Tuning a nanobody against a mycothiol-dependent enzyme

A histidine on one of the target's helices lies where the nanobody's framework meets its CDR3 loop, and takes hydrogen bonds from both. Beside it runs a hydrophobic stretch of helix, with charged residues farther out. The target is a mycothiol-dependent enzyme of the maleylpyruvate isomerase family, from Actinomycetes. All structures here are modeled, and every effect on binding is a prediction, not a measurement.

Target sequence: MEQFAHGQDIADALGTRLERGASMAHLVVFAVLTRDFGYQSRGLTPPAEEFRFEITGPSGEVWAYGPEDAEQRVSGPAEDFCLLVTRRRHRDDLAVTATGSLADHWLDVAQAYRGPAGPGRQPGQFARVTV

Starting nanobody: QVQLVESGGGLVQAGGSLRLSCAASGSIDGYGIDGWYRQAPGKERELVAAILRGGRTIYADSVKGRFTISRDNAKNTVYLQMNSLKPEDTAVYYCNFAEFDDDYDDISLYEYWGKGTPVTVSS

The two are predicted to dock like this:
Amino acid sequence: MEQFAHGQDIADALGTRLERGASMAHLVVFAVLTRDFGYQSRGLTPPAEEFRFEITGPSGEVWAYGPEDAEQRVSGPAEDFCLLVTRRRHRDDLAVTATGSLADHWLDVAQAYRGPAGPGRQPGQFARVTV
Amino acid sequence: QVQLVESGGGLVQAGGSLRLSCAASGSIDGYGIDGWYRQAPGKERELVAAILRGGRTIYADSVKGRFTISRDNAKNTVYLQMNSLKPEDTAVYYCNFAEFDDDYDDISLYEYWGKGTPVTVSS
Repeated sequence: MEQFAHGQDIADALGTRLERGASMAHLVVFAVLTRDFGYQSRGLTPPAEEFRFEITGPSGEVWAYGPEDAEQRVSGPAEDFCLLVTRRRHRDDLAVTATGSLADHWLDVAQAYRGPAGPGRQPGQFARVTV
Repeated sequence: QVQLVESGGGLVQAGGSLRLSCAASGSIDGYGIDGWYRQAPGKERELVAAILRGGRTIYADSVKGRFTISRDNAKNTVYLQMNSLKPEDTAVYYCNFAEFDDDYDDISLYEYWGKGTPVTVSS
């Protein structure tokens, strides 16, 4: 796979939007399995509660993981979810939503990498262009 | 440079069990996930189960409670224990390893696939 985050950094510098295919499915799986990295990198205690993730793939298929009856839930398009967990977009610029206060907080700390959080992006920095 | 070899597939009666194995050759030093995917005739490939080193697992809704993924780190082998098999589980099962370089500045995904092992569940 091409580097998801590096490709996004180039597109951001050019002010363009990248189109990505089914290869995002593996990043979504990785991000779900590594839910706790954002807490750990910040010295926070990860929630004991399991989350339900329902991520819509590029062909409209739903990639669903976690307990079906979970109170804490995260949903949205796969591209937005991948931008969230690589910290290349602020949640305010994305269509990722959460149910439950723990999942809502996760949207602020999510990262699919073990290292320090890095600079991240600011709210409104990359607001979506509606055409 | 990783090669993945699946084994353990075959023909089984509904209600039966199989255990799939996926042995990895080569060095796997990166942080990553092992997964089992399946593809039935006329359908898209779908995730069955995945496991992170350190033990967190996820399962497709259709296999929860029936399938168990596990990993033997000493043997570099991942297993899928499939119990209470149904005809709907008939598919080619593929082993996958996806590895991330694990830094904000350099998030990369590398993936490796096995050739697949057919599983047929007869009624």

Residues are numbered sequentially along each chain, without an antibody scheme. The target's histidine is His26, and its hydrophobic stretch includes Leu27, Val29, Phe30 and Leu33. Each trial edits the parent, meaning the best nanobody so far, and is compared with it.

The first trial is Arg56Leu, in CDR2, and predicted affinity decreases sharply. The arginine forms salt bridges with the target's Asp36 and Glu50, despite the like charge of nearby Arg35. It also rests against target Leu33 and hydrogen bonds to its backbone. Leucine can make none of these polar interactions and only grazes Leu33.

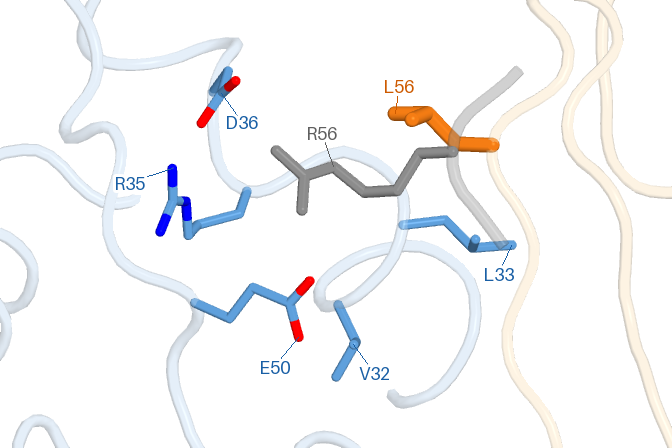
Arg56Leu, with the old side chain in gray, the new one in orange, and target residues Val32, Leu33, Arg35, Asp36 and Glu50 in blue. Throughout, dashed lines are the polar contacts of just the one model drawn; only those that persist from model to model count as bonds in the text.

With Arg56Glu, predicted binding is reduced. The salt bridges and hydrogen bond disappear again, and the nanobody's Asp102 and Tyr104 lose their packing against target Tyr113. An acid is probably a poor neighbor for the target's Asp36 and Glu50. Yet it costs less than leucine, so charge alone seems not to explain this position.

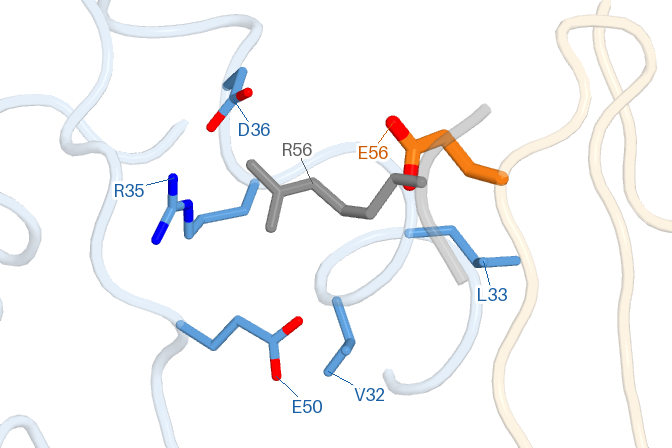
Arg56Glu beside target residues Leu33, Arg35, Asp36 and Glu50.

Tyr104Arg, in CDR3, leaves predicted binding essentially unchanged. The tyrosine lies against the target's Tyr113, Gly118 and Pro119, and its backbone hydrogen bonds to Arg88. Arginine keeps only the Tyr113 contact, which suggests that the others add little. The starting design remains the parent.

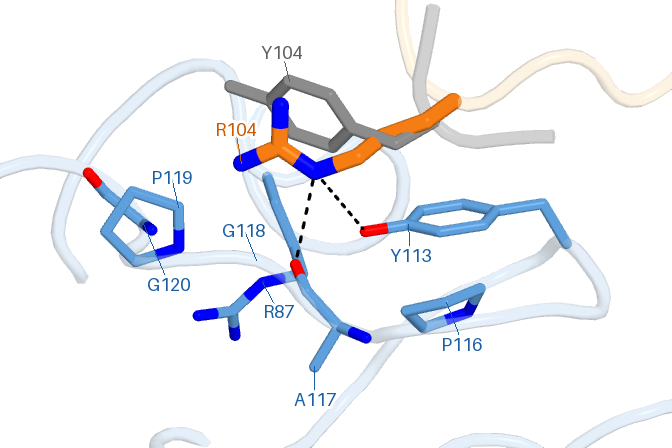
Tyr104Arg with target residues including Arg87, Tyr113, Gly118 and Pro119.

Asn96Arg, at the base of CDR3, is predicted to diminish binding. Asparagine hardly reaches target His26, whereas arginine presses against it and forms a hydrogen bond. Farther along the loop, however, the nanobody's Asp102 loses its packing with target Tyr113, and its Tyr104 with target Gly118. Making room for the long side chain may cost more than the new bond returns.

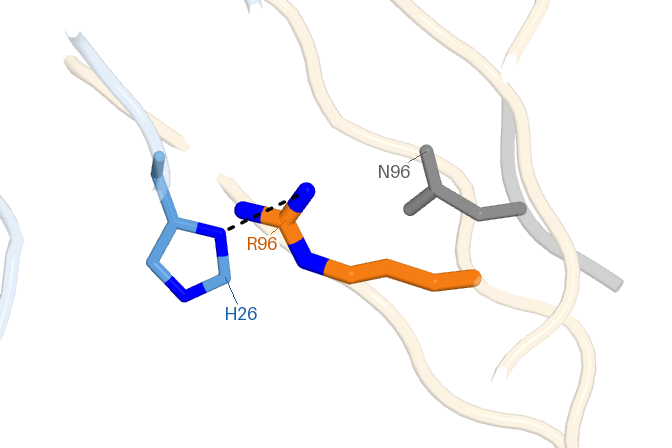
Asn96Arg next to target His26.

Next comes Phe100Val, also in CDR3, and computed binding goes up. Phenylalanine covers the target's Leu27 and Phe30. The smaller valine keeps Phe30, while the nanobody's Leu109 picks up Leu27. A compact hydrophobic residue may let the loop settle more comfortably on the helix, even though packing with target Phe37 and Thr34 is lost, as is the salt bridge from nanobody Arg56 to target Asp36. This design becomes the parent.

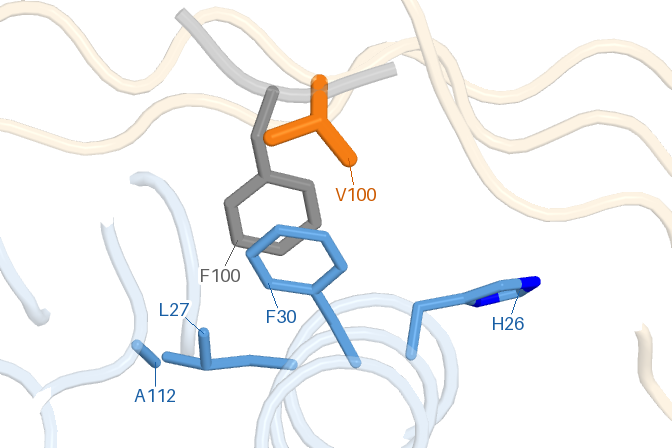
Phe100Val among target residues His26, Leu27, Phe30 and Ala112.

Arg56Asn has about the same predicted affinity as its parent. Asparagine gives up the salt bridge to target Glu50 and the packing against Leu33, but its amide preserves the hydrogen bond to the Leu33 backbone. A positive charge therefore appears dispensable here if a suitable polar group takes its place. The parent keeps its arginine.

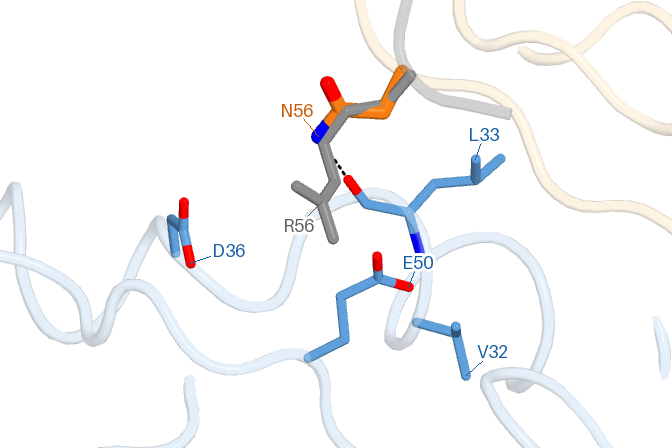
Arg56Asn with target residues Val32, Leu33, Asp36 and Glu50.

For Ala50Asn, in CDR2, the predicted effect is strongly negative. Alanine just brushes the target's Val29 and Leu33, and asparagine makes fuller contact with Val29. That brings an amide against a hydrocarbon side chain, where it probably sheds water without finding a hydrogen bond partner. Extra packing elsewhere does not make up the difference.

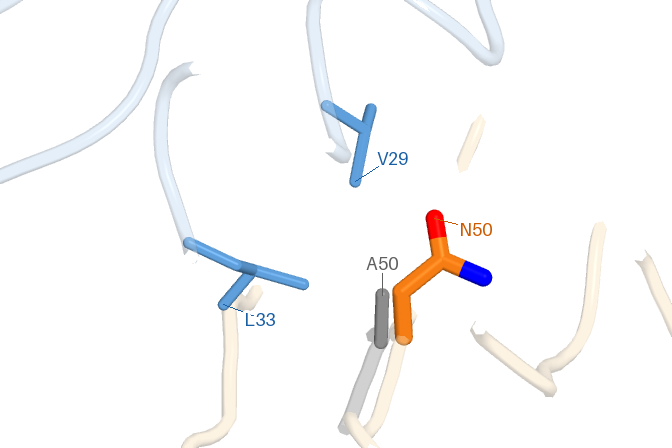
Ala50Asn facing target residues Val29 and Leu33.

Ile58His, in the same loop, sends computed binding steeply down. Isoleucine spans Val29 and Leu33 on the target's helix and Tyr65 on one of its strands, while the more polar histidine holds only Tyr65. The nanobody shifts, its Leu47 leaves target Tyr65, and its Asp61 loses a salt bridge to target Arg52. The branched hydrophobic side chain seems to help seat this whole side of the interface.

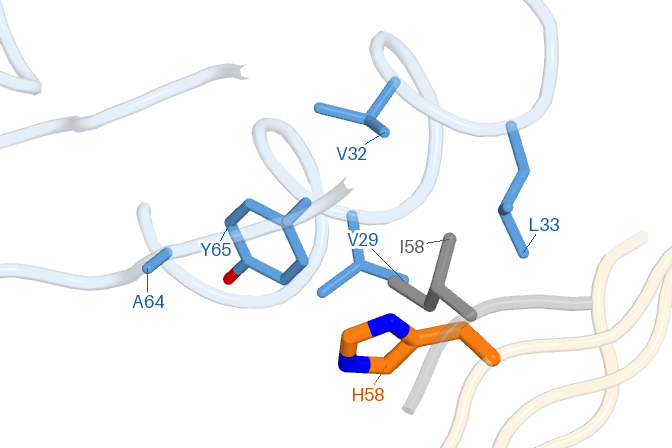
Ile58His amid target residues Val29, Val32, Leu33, Ala64 and Tyr65.

Arg56Tyr greatly reduces predicted binding. The ring still lies against target Leu33, but both the hydrogen bond to that residue's backbone and the salt bridge to target Glu50 are gone. Leucine and tyrosine fare worst here, glutamate does less harm and asparagine is tolerated. Together they suggest a preference for a polar, nonacidic side chain over a largely hydrophobic one.

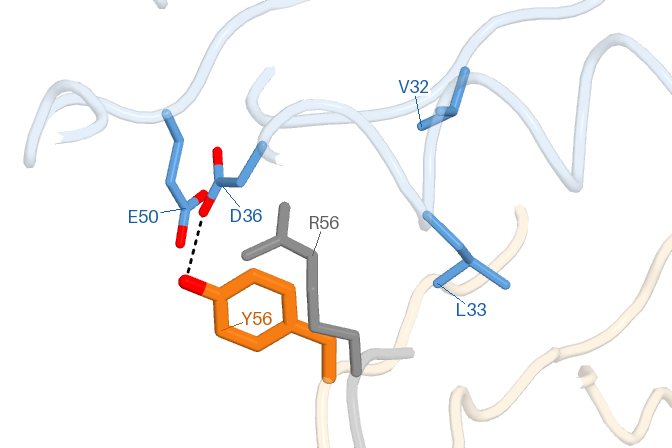
Arg56Tyr near target residues Val32, Leu33, Asp36 and Glu50.

With Leu109Ser, in CDR3, predicted affinity decreases. Leucine rests on the target's His26 and Leu27, while the short, polar serine finds no lasting contact. Hydrogen bonds from nanobody Asn96 to target His26 and from nanobody Arg56 to target Leu33 also vanish. Leucine's reach and hydrophobic surface probably help hold the loop against the helix.

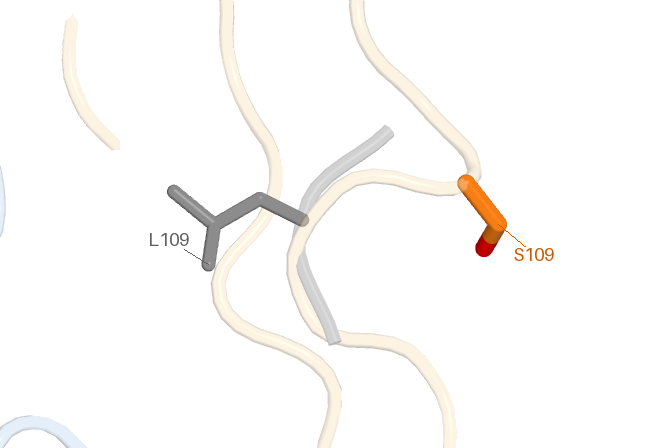
Leu109Ser, with the old nanobody overlaid on the new pose and no target residue near enough to draw.

Tyr31Ile, in CDR1, has a negative predicted effect. Isoleucine retains the tyrosine's contacts with target Phe30 and Arg114 and adds Phe37, so the local contacts do not explain the result. The cost may lie with neighbors, since the nanobody's Ile33 comes off target Val29 and its Leu52 comes off target Phe30.

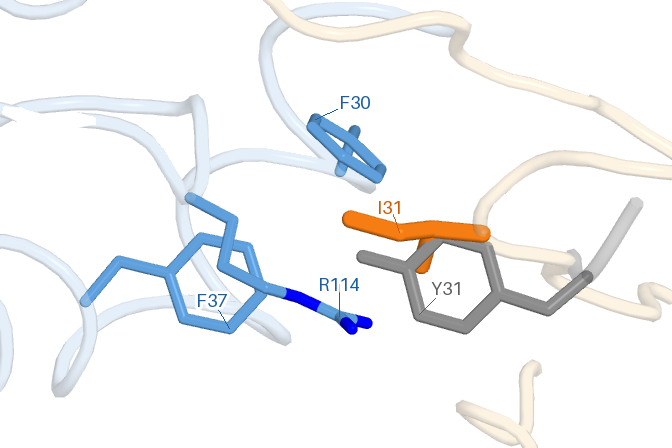
Tyr31Ile alongside target residues Phe30, Phe37 and Arg114.

After Thr57Ile, in CDR2, computed binding holds roughly steady, and the edit is not kept. Both side chains merely skim target Leu33, so the added hydrophobic surface has little to meet. The nanobody's Arg56 loses its hydrogen bond to the Leu33 backbone without evident cost, a caution against giving that one bond too much weight.

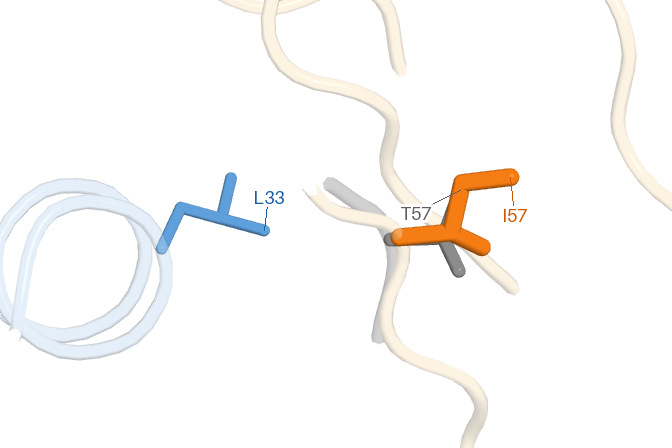
Thr57Ile beside target Leu33.

Tyr104Phe removes a hydroxyl group from CDR3, and predicted binding is reduced. In the current parent, the tyrosine makes only glancing contact with target Tyr113, and phenylalanine does the same. The contacts offer no explanation, though the earlier tolerance of arginine would fit a preference for a polar tip.

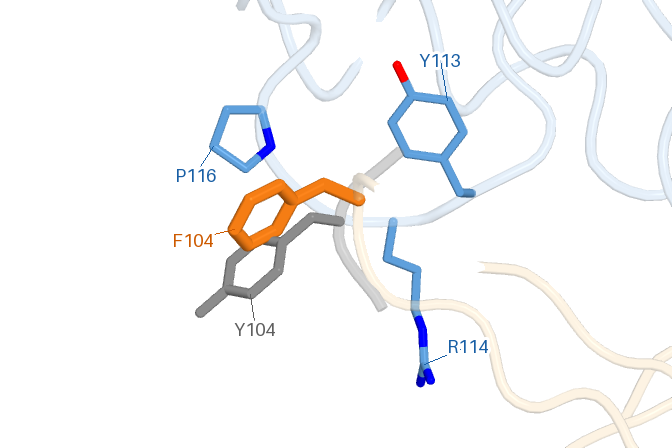
Tyr104Phe with target residues Tyr113, Arg114 and Pro116.

Ile107His, farther along CDR3, is predicted to diminish binding. In this parent, isoleucine sits against the target's Leu27 and Phe30, and its backbone hydrogen bonds to Arg17. Histidine lies against target Tyr113 instead, and the nanobody moves, drawing its Ile33 and Leu52 away from target Val29 and Phe30. A polar ring seems a poorer match for the hydrophobic stretch.

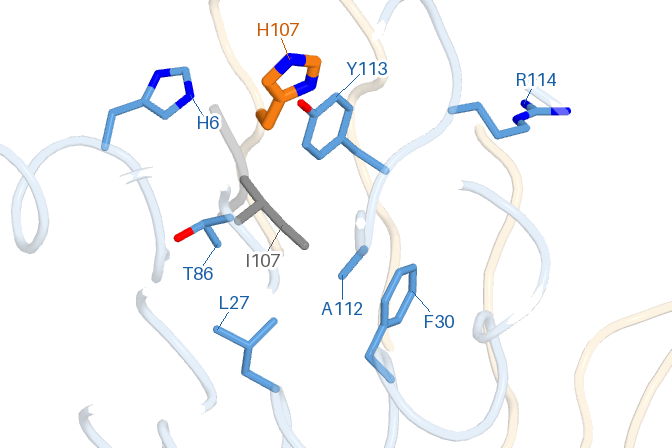
Ile107His with target residues including Leu27, Phe30, Thr86, Ala112 and Tyr113.

Ile107Asp brings a large decrease in predicted affinity. Aspartate loses all of the isoleucine's contacts and makes only a faint one with target Ala13, while the binding pose again changes. A charge is harder to remove from water than a neutral ring, which may be why aspartate does worse than histidine.

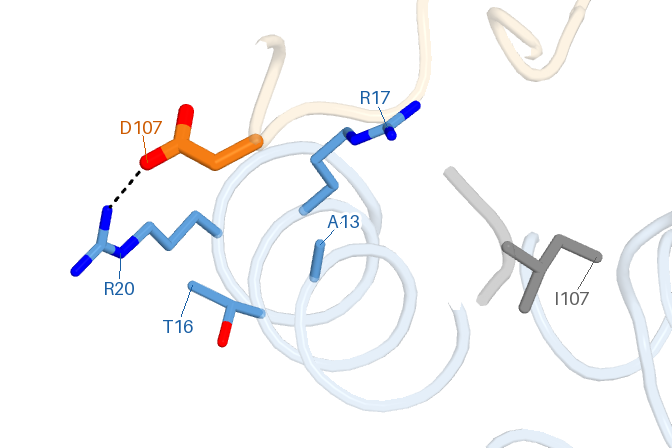
Ile107Asp, with the old nanobody overlaid on the new pose, near target residues Ala13, Thr16, Arg17 and Arg20.

Ala98Val, in CDR3, is predicted to boost binding. Both residues contact target His26, but valine offers the ring more hydrophobic surface. The nanobody's Asn96 gives up its packing and hydrogen bond with that histidine, while its Asp105 gains a salt bridge to target Arg88. The benefit could come from a snugger fit, the new charge pair or both. The edit is kept.

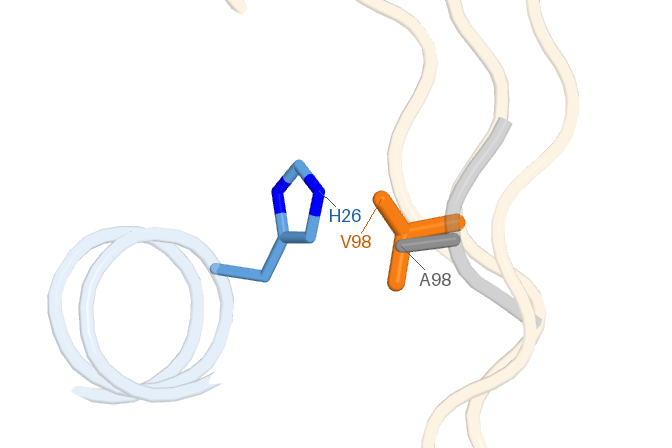
Ala98Val against target His26.

The best design overall is Ala98Val/Phe100Val, which has better predicted binding than the start and a confidently modeled interface.

Final nanobody: QVQLVESGGGLVQAGGSLRLSCAASGSIDGYGIDGWYRQAPGKERELVAAILRGGRTIYADSVKGRFTISRDNAKNTVYLQMNSLKPEDTAVYYCNFVEVDDDYDDISLYEYWGKGTPVTVSS

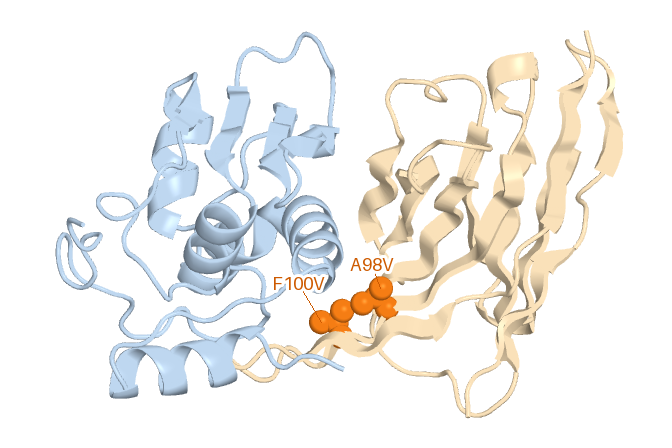
The whole final complex, with the target in pale blue, the nanobody in pale orange and the Ala98Val/Phe100Val side chains as orange spheres.

Against this target, the predictions favor well-fitted aliphatic side chains along the helix from His26 to Leu33. On the nanobody, that means valines at 98 and 100, isoleucines at 58 and 107, leucine at 109 and a small alanine at 50. They also favor keeping tyrosine at 31, arginine or asparagine at 56, and tyrosine or possibly arginine at 104. Around this core, the nanobody's Asp61, Asp102 and Asp105 pair with the target's Arg52, Arg114 and Arg88, respectively, and nanobody Glu111 hydrogen bonds to target His26, though no trial edits those acidic residues.

The predictions argue against polar or charged replacements at nanobody positions 50, 58, 107 and 109, hydrophobic or acidic ones at 56, and a long arginine at 96. An added contact is no guarantee of better predicted binding, and a side chain whose size and polarity match the surface it faces appears to matter more.